Fitting a helical minibinder to a palmitoyl-protein hydrolase

A protein surface rich in methionine, leucine and isoleucine poses a problem of fit: its nonpolar side chains offer much to bury but little directional bonding to hold a partner in register. The site considered here, on a bilaterian palmitoyl-protein hydrolase, spreads such residues across helices, strands and loops, and its partner is a 75-residue minibinder. All the structures and binding effects described are computed, and none is measured.

Target sequence: MEQHDSTFGVQLFIYDLSRGMARQLSPIMLGKQLDGIWHTSIVIYGEEFFYGGAGISSCPPGGTMLGPPDTVVELGNTEVTEEIFMDYLSSLGETTYSGDKYRLFEHNCNTFTNEVAQFLTGNKIPTYITDLPSEVLSTPFGQVLRPILDSIHIAPPGGNVISSQNNHS

Starting binder: NDDDYSSAEENILIEFLYDLLSIAIKIYDAIRELEDEGDDDNDEKIRILRNALMFVILIAINVLKRIIRRIRRRR

In silico complex, binder last:
Amino acid sequence: MEQHDSTFGVQLFIYDLSRGMARQLSPIMLGKQLDGIWHTSIVIYGEEFFYGGAGISSCPPGGTMLGPPDTVVELGNTEVTEEIFMDYLSSLGETTYSGDKYRLFEHNCNTFTNEVAQFLTGNKIPTYITDLPSEVLSTPFGQVLRPILDSIHIAPPGGNVISSQNNHS
Amino acid sequence: NDDDYSSAEENILIEFLYDLLSIAIKIYDAIRELEDEGDDDNDEKIRILRNALMFVILIAINVLKRIIRRIRRRR
Repeated sequence: MEQHDSTFGVQLFIYDLSRGMARQLSPIMLGKQLDGIWHTSIVIYGEEFFYGGAGISSCPPGGTMLGPPDTVVELGNTEVTEEIFMDYLSSLGETTYSGDKYRLFEHNCNTFTNEVAQFLTGNKIPTYITDLPSEVLSTPFGQVLRPILDSIHIAPPGGNVISSQNNHS
Repeated sequence: NDDDYSSAEENILIEFLYDLLSIAIKIYDAIRELEDEGDDDNDEKIRILRNALMFVILIAINVLKRIIRRIRRRR
């Protein structure tokens, strides 16, 4: 497994932001079974990497307020070094994965982990995670909610951390 | 490093709460618009939206409790 210095294991940490409430409530309240509201991160080189409204961030594995992951998936191995990976992430963060480009359904934390997983291993993340937006949108609720959700474009509080002193109405 | 740590994790839950509250407000507004139309054909849409609103609110309450617990532990 880790017998070669040039090969690194890649893990996906999967979190249910609803802590089981979506699974319990969605059949009754939405008329469709949802198994969770998923947040995911890539773990490699002893670091956890994720994307949100503040852009690309990292922490020690399991070190977020979410606590330990609900599920850990082994995505495979990579020969990509940490130096090359950090250059890759820097490029993504300056272009397609800046915090202001975060979109709840089309460009989110799971879009990021799916793209990174493919870069590192050639493998996608589990499809139940990436299918969640389409599952929601396929319901009667989703048809009514789509225009509402498409209008959510305001930068989250994390997206203006540097400019927090410049308040203008 | 622990300070940077806390900053990164706070964004995830706060961002999720913001999204939930934004969705709830928009669902509420949609219900009001349908009620103002006065068309009986809207009754089923209103019922569906009220159920979705309650679903979002219950999750938002849970997320808010988790954020408050963390703030209290900091103090």

In the starting model, the binder's second helix runs from target His39 and Phe50 to Leu145 and Ile148. Its third helix lies against the target's helical residues around Phe141 and from Met21 to Leu30. Each variant is compared with the parent sequence, the best design up to that point.

The variant I12M, R66V, R70A is predicted to impair binding greatly. Binder Met12 keeps the contacts of isoleucine with target His39, Phe50 and Thr64, and Ala70 still meets target Met65. Val66 stays against target Arg19 but cannot supply arginine's hydrogen bond to the target Leu17 backbone, a plausible contributor to the loss.

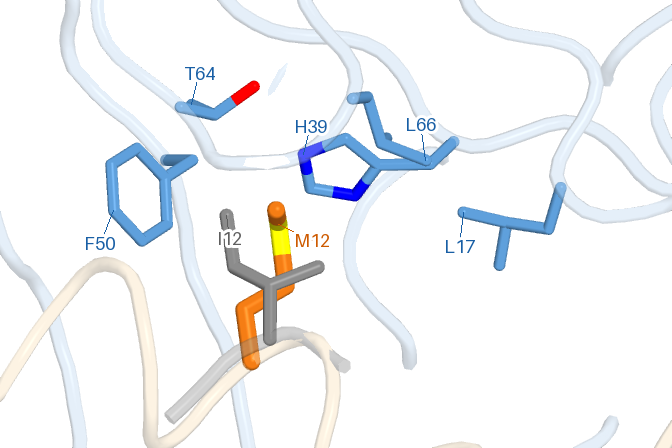
I12M, with the old side chain gray, the new one orange, and target Leu17, His39, Phe50, Thr64 and Leu66 blue. Each close-up shows one of several predicted models, with close polar atoms joined by dashes; the description keeps to bonds found in a majority of the models.

Combining E10M and S22V leaves predicted binding about the same. In the first helix, Met10 reaches target Met65, where glutamate has no lasting contact. In the second, Val22 only grazes target Ile152 and Ile154. The added nonpolar contact brings no evident gain, and the parent sequence stays.

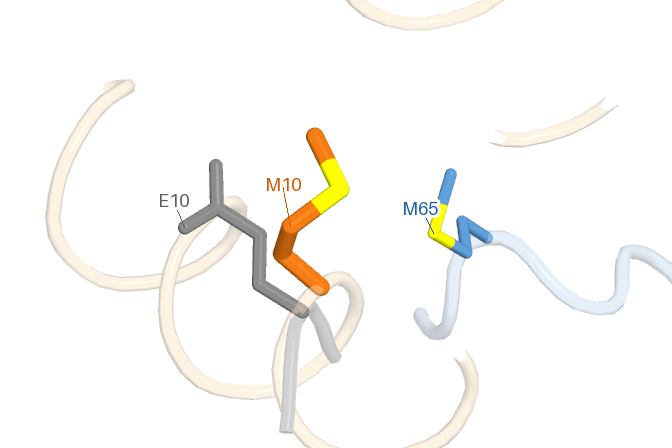
E10M beside target Met65.

With E9G and I59M, the binder performs much like its parent in silico. Gly9 gives up glutamate's hydrogen bond to the target Met65 backbone, while Met59, in the third helix, takes over isoleucine's contacts with target Ser18 and Met21. Binder Asn51 and Leu58 lose touch with target Met29 and Leu25, respectively. The pair seems tolerated but is not retained.

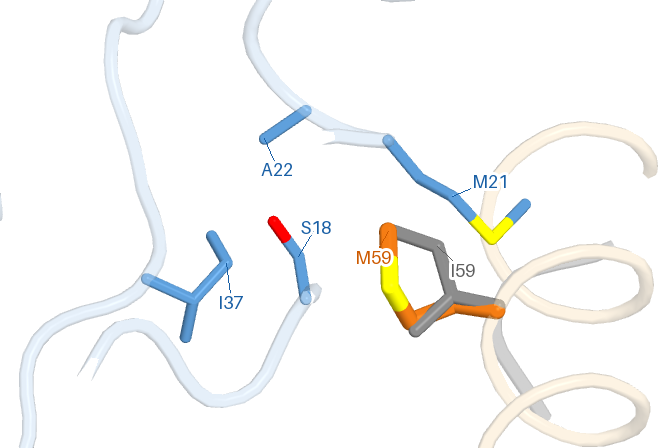
I59M among target Ser18, Met21, Ala22 and Ile37.

The variant I12P, A30R is a better predicted binder. Pro12 keeps the contacts with target His39, Phe50 and Thr64 and adds Leu66, while Arg30 rests against target Ile148 as alanine does. Binder Ile14 and Ile67 now reach target Met65, and Ile48 reaches target Val144, although Tyr5 and Glu9 lose some packing. Proline suits the beginning of a helix, and its rigid ring may seat the second helix more snugly, but neither replacement is tested alone. Both enter the parent sequence.

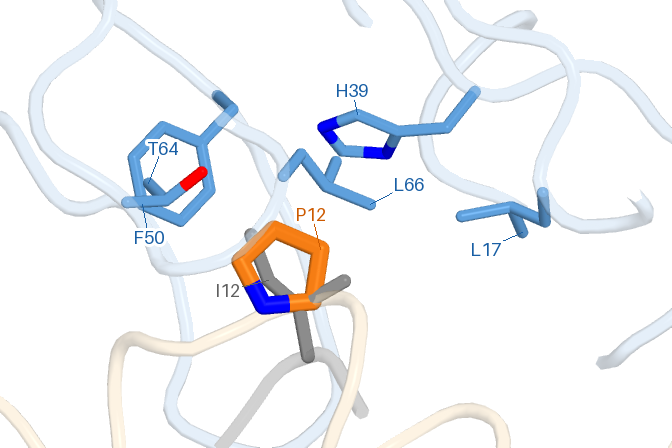
I12P among target Leu17, His39, Phe50, Thr64 and Leu66.

Introducing I27R and I48N gives a far poorer predicted binder. In the parent, Ile27 covers target Leu145, and Ile48 covers target Pro140, Phe141 and Val144. The variant sits differently: Arg27 forms a salt bridge with target Glu79 and hydrogen bonds to the backbone of Phe119 and Leu120, and Asn48 bonds to target Asn123. Burying polar groups against the original nonpolar patch is probably costly, and the new bonds belong to a displaced binder.

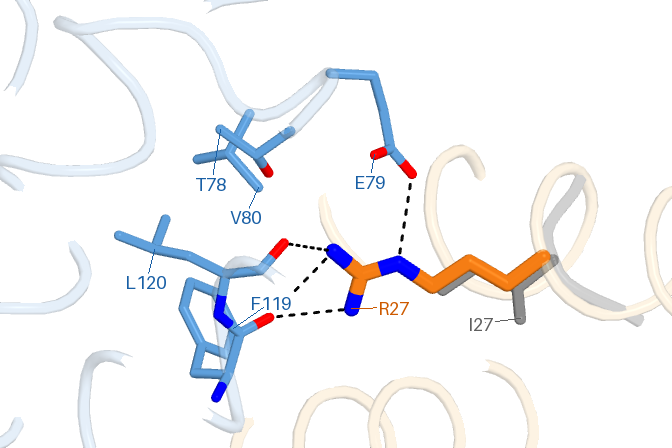
I27R near target Glu79, Phe119 and Leu120, with the old binder superimposed on the new pose.

The variant R66K, R70A, I71S underperforms in silico. Binder Arg66 hydrogen bonds to the target backbone at Leu17, and Arg70 does so at Thr64 and Met65. Their replacements keep some packing but lose these bonds. Ser71, like isoleucine, scarcely reaches target Met65. Elsewhere, binder Asn62 gains a hydrogen bond to target Arg19 and Ile59 loses target Met21. Weaker anchoring to the loop backbone is a likely explanation.

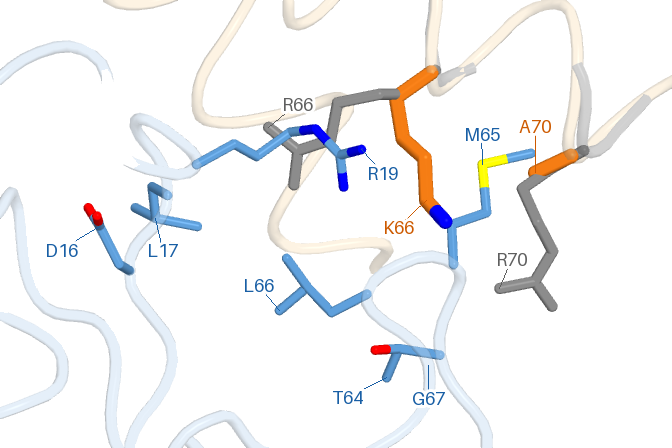
R66K and R70A near target Leu17, Arg19, Thr64 and Met65.

Together, P12I, D19E and L58F are predicted to impair binding severely. Ile12 touches the same target residues as proline, and Phe58 meets target Leu25 and Met29 as leucine does. Glu19 stays on target Ile154 and even adds a hydrogen bond to Tyr102. Binder Ile14 and Ile59 lose target Met65 and Met21, respectively, but other contacts appear, so the contacts do not explain so large a decline.

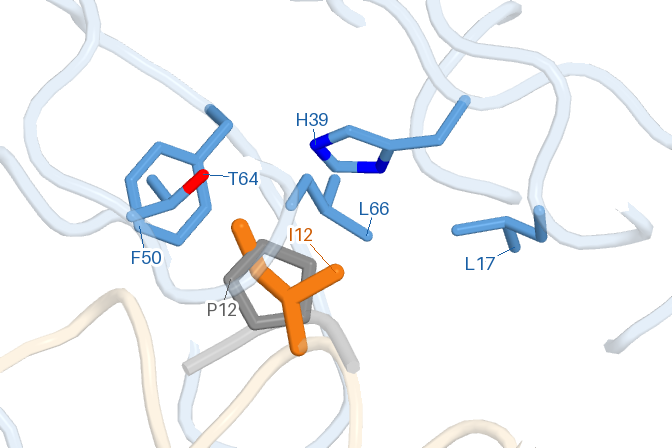
P12I among target Leu17, His39, Phe50, Thr64 and Leu66.

Pairing L58F with I71N yields a poorer predicted binder. Phe58 again keeps target Leu25 and Met29, Asn71 remains at the fringe of target Met65, and binder Ile23 gains target Ile152. Since position 71 is peripheral, the aromatic ring may fit this helical surface less well than leucine, though the contacts show no clear cause.

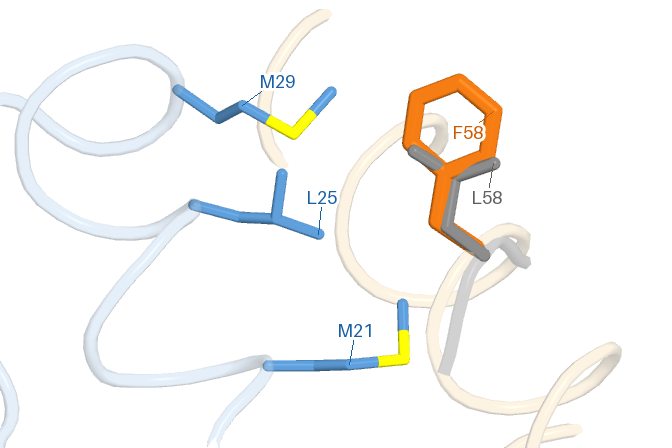
L58F beside target Met21, Leu25 and Met29.

The variant E9Q, N11Q, I25E outperforms its parent in silico. In the loop before the second helix, Asn11 touches only target Met65. Gln11, longer by a methylene group, also meets Thr64 and hydrogen bonds to the Met65 backbone. Gln9 merely brushes target Ala54 and Pro157, and Glu25 gives up isoleucine's contact with target Ile162. The new bond is an attractive explanation, although its effect is not isolated. All three replacements are carried forward.

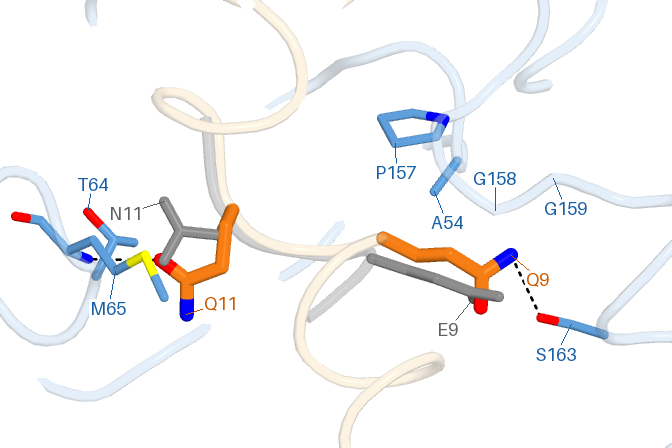
E9Q and N11Q near target Ala54, Thr64, Met65 and Pro157.

The replacements S22V, K45E and R70K make little difference to predicted binding. Val22 settles against target Ile152, which serine only skims, and Glu45 keeps lysine's contact with target Val144. Lys70 still touches target Met65 but loses the backbone hydrogen bond, and it no longer places a positive charge close to target Arg19. Gains and losses may cancel, and the parent sequence is unchanged.

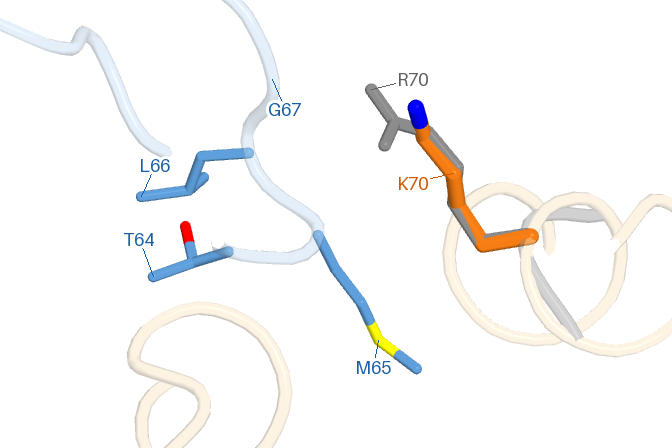
R70K beside target Thr64, Met65, Leu66 and Gly67.

The variant Q9L, F55Y is a far poorer predicted binder, and its position on the target cannot be modelled reliably. In the parent, Gln9 is marginal, whereas Phe55 nests among target Ala22, Leu25, Ser26, Met29 and Leu30. A tyrosine hydroxyl would need both room and a hydrogen bonding partner in this largely nonpolar pocket, which makes F55Y the likelier cause.

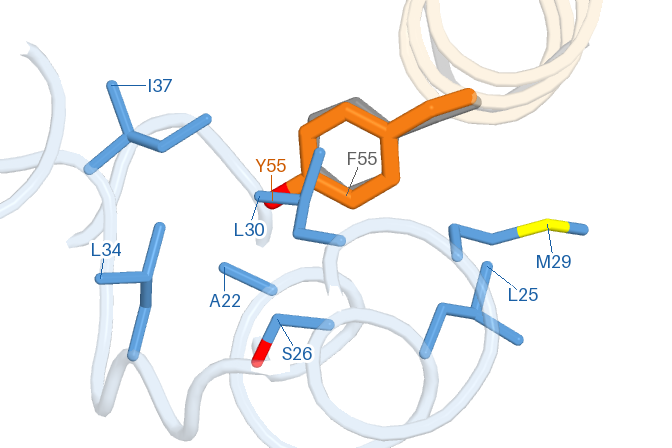
F55Y among target Ala22, Leu25, Ser26, Met29 and Leu30.

With L13F, N62E and I71V, the binder underperforms badly in silico and has no dependable bound arrangement. The parent's Leu13 lies against target Met65 and Leu66, its Asn62 meets target Met21, and its Ile71 is barely involved. Crowding at position 13 or a charge against methionine at position 62 could be responsible.

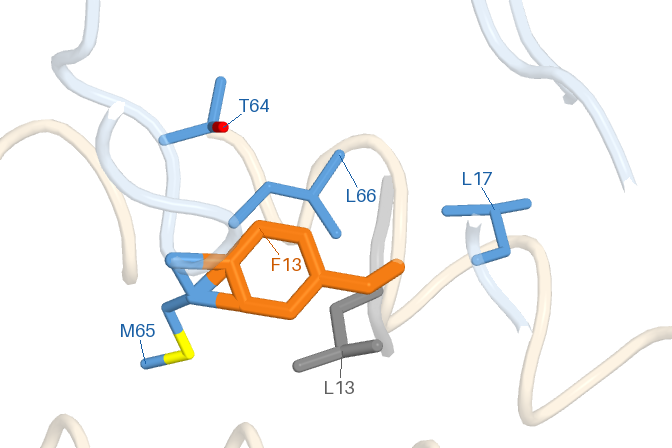
L13F near target Leu17, Thr64, Met65 and Leu66.

The combination Y18E, I48E, R66K is predicted to impair binding. Glu18 loses tyrosine's contact with target Pro157. Glu48 leaves target Phe141 and only grazes Pro140 and Val144, and Lys66 again lacks the bond to the target Leu17 backbone. Binder Ile23 and Lys45 also lose packing. Each replacement removes an interaction, so the cost may be shared.

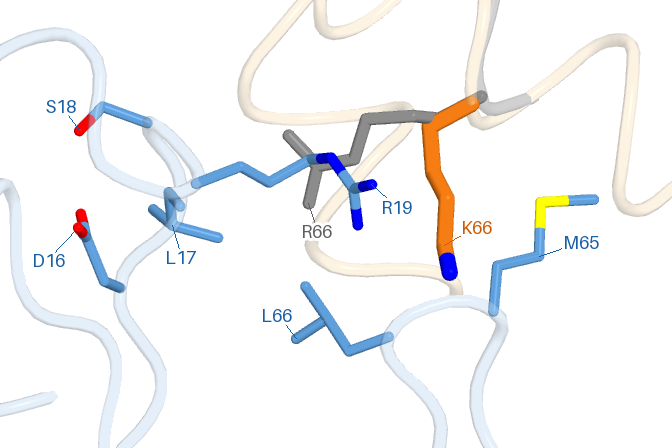
R66K near target Asp16, Leu17, Ser18 and Arg19.

The variant S6T, Q11R, K45E is a poorer predicted binder. Position 6 makes no steady contact either way, and Glu45 keeps target Val144. Arg11 turns to target Ala54 and Ser57, abandoning glutamine's hold on Thr64 and Met65. Binder Ile14 also loses target Met65, although Gln9 and Glu10 gain contacts with it. Because K45E also appears in a neutral variant, this rearranged loop is the more probable cause.

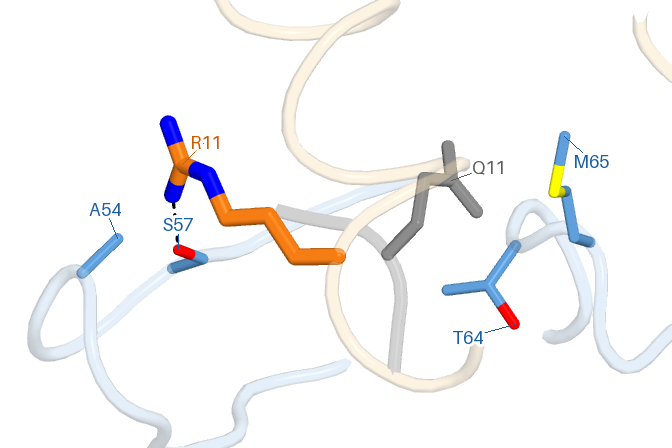
Q11R near target Ala54, Ser57, Thr64 and Met65.

Making Q9H, P12R and A52L is predicted to impair binding greatly, leaving no trustworthy model of the complex. Position 9 is peripheral in the parent, but Pro12 fits against target His39, Phe50, Thr64 and Leu66, and Ala52 faces target Phe141. A long, charged arginine or a bulkier leucine may overfill these spaces.

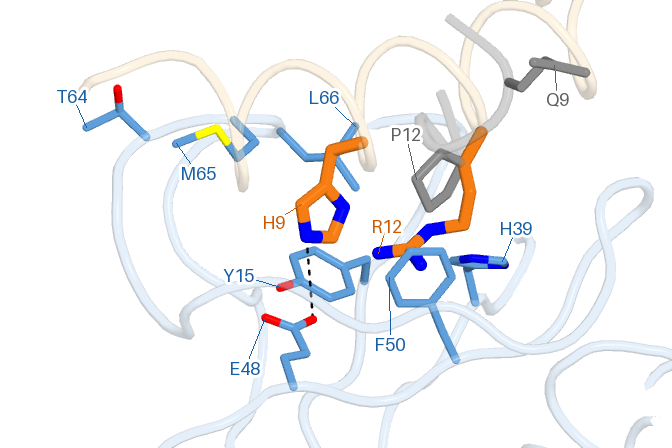
P12R and Q9H near target His39, Phe50, Thr64 and Leu66.

The best design overall carries E9Q, N11Q, I12P, I25E and A30R. It is a far better predicted binder than the starting design, and its interface is modelled with confidence.

Final binder: NDDDYSSAQEQPLIEFLYDLLSIAEKIYDRIRELEDEGDDDNDEKIRILRNALMFVILIAINVLKRIIRRIRRRR

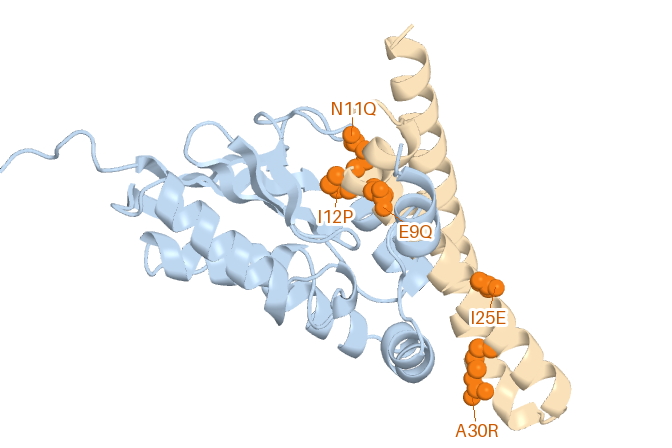
The final complex, with the target pale blue, the binder pale orange, and side chains that differ from the start as orange spheres.

For this target, the predictions favor close nonpolar packing bordered by hydrogen bonds to loop backbone. The modelled packing rests on binder Phe55 and Leu58 against target Leu25 and Met29, on binder Ile27, Ile48 and a small Ala52 against the patch from target Pro140 to Leu145, and on a compact Pro12 with an aliphatic Leu13 beside target Phe50 and Leu66. The favored polar anchors are binder Gln11, bonded to the backbone of target Met65, and binder Arg66, bonded to that of target Leu17.

Binder positions 10, 22 and 59 appear to accept modest changes. The predictions disfavor variants with polar residues at 27, 48 or 55, larger side chains at 12, 13, 52 or 58, arginine at 11, or lysine or valine at 66. Because every replacement is made alongside others, these preferences for single positions remain inferences.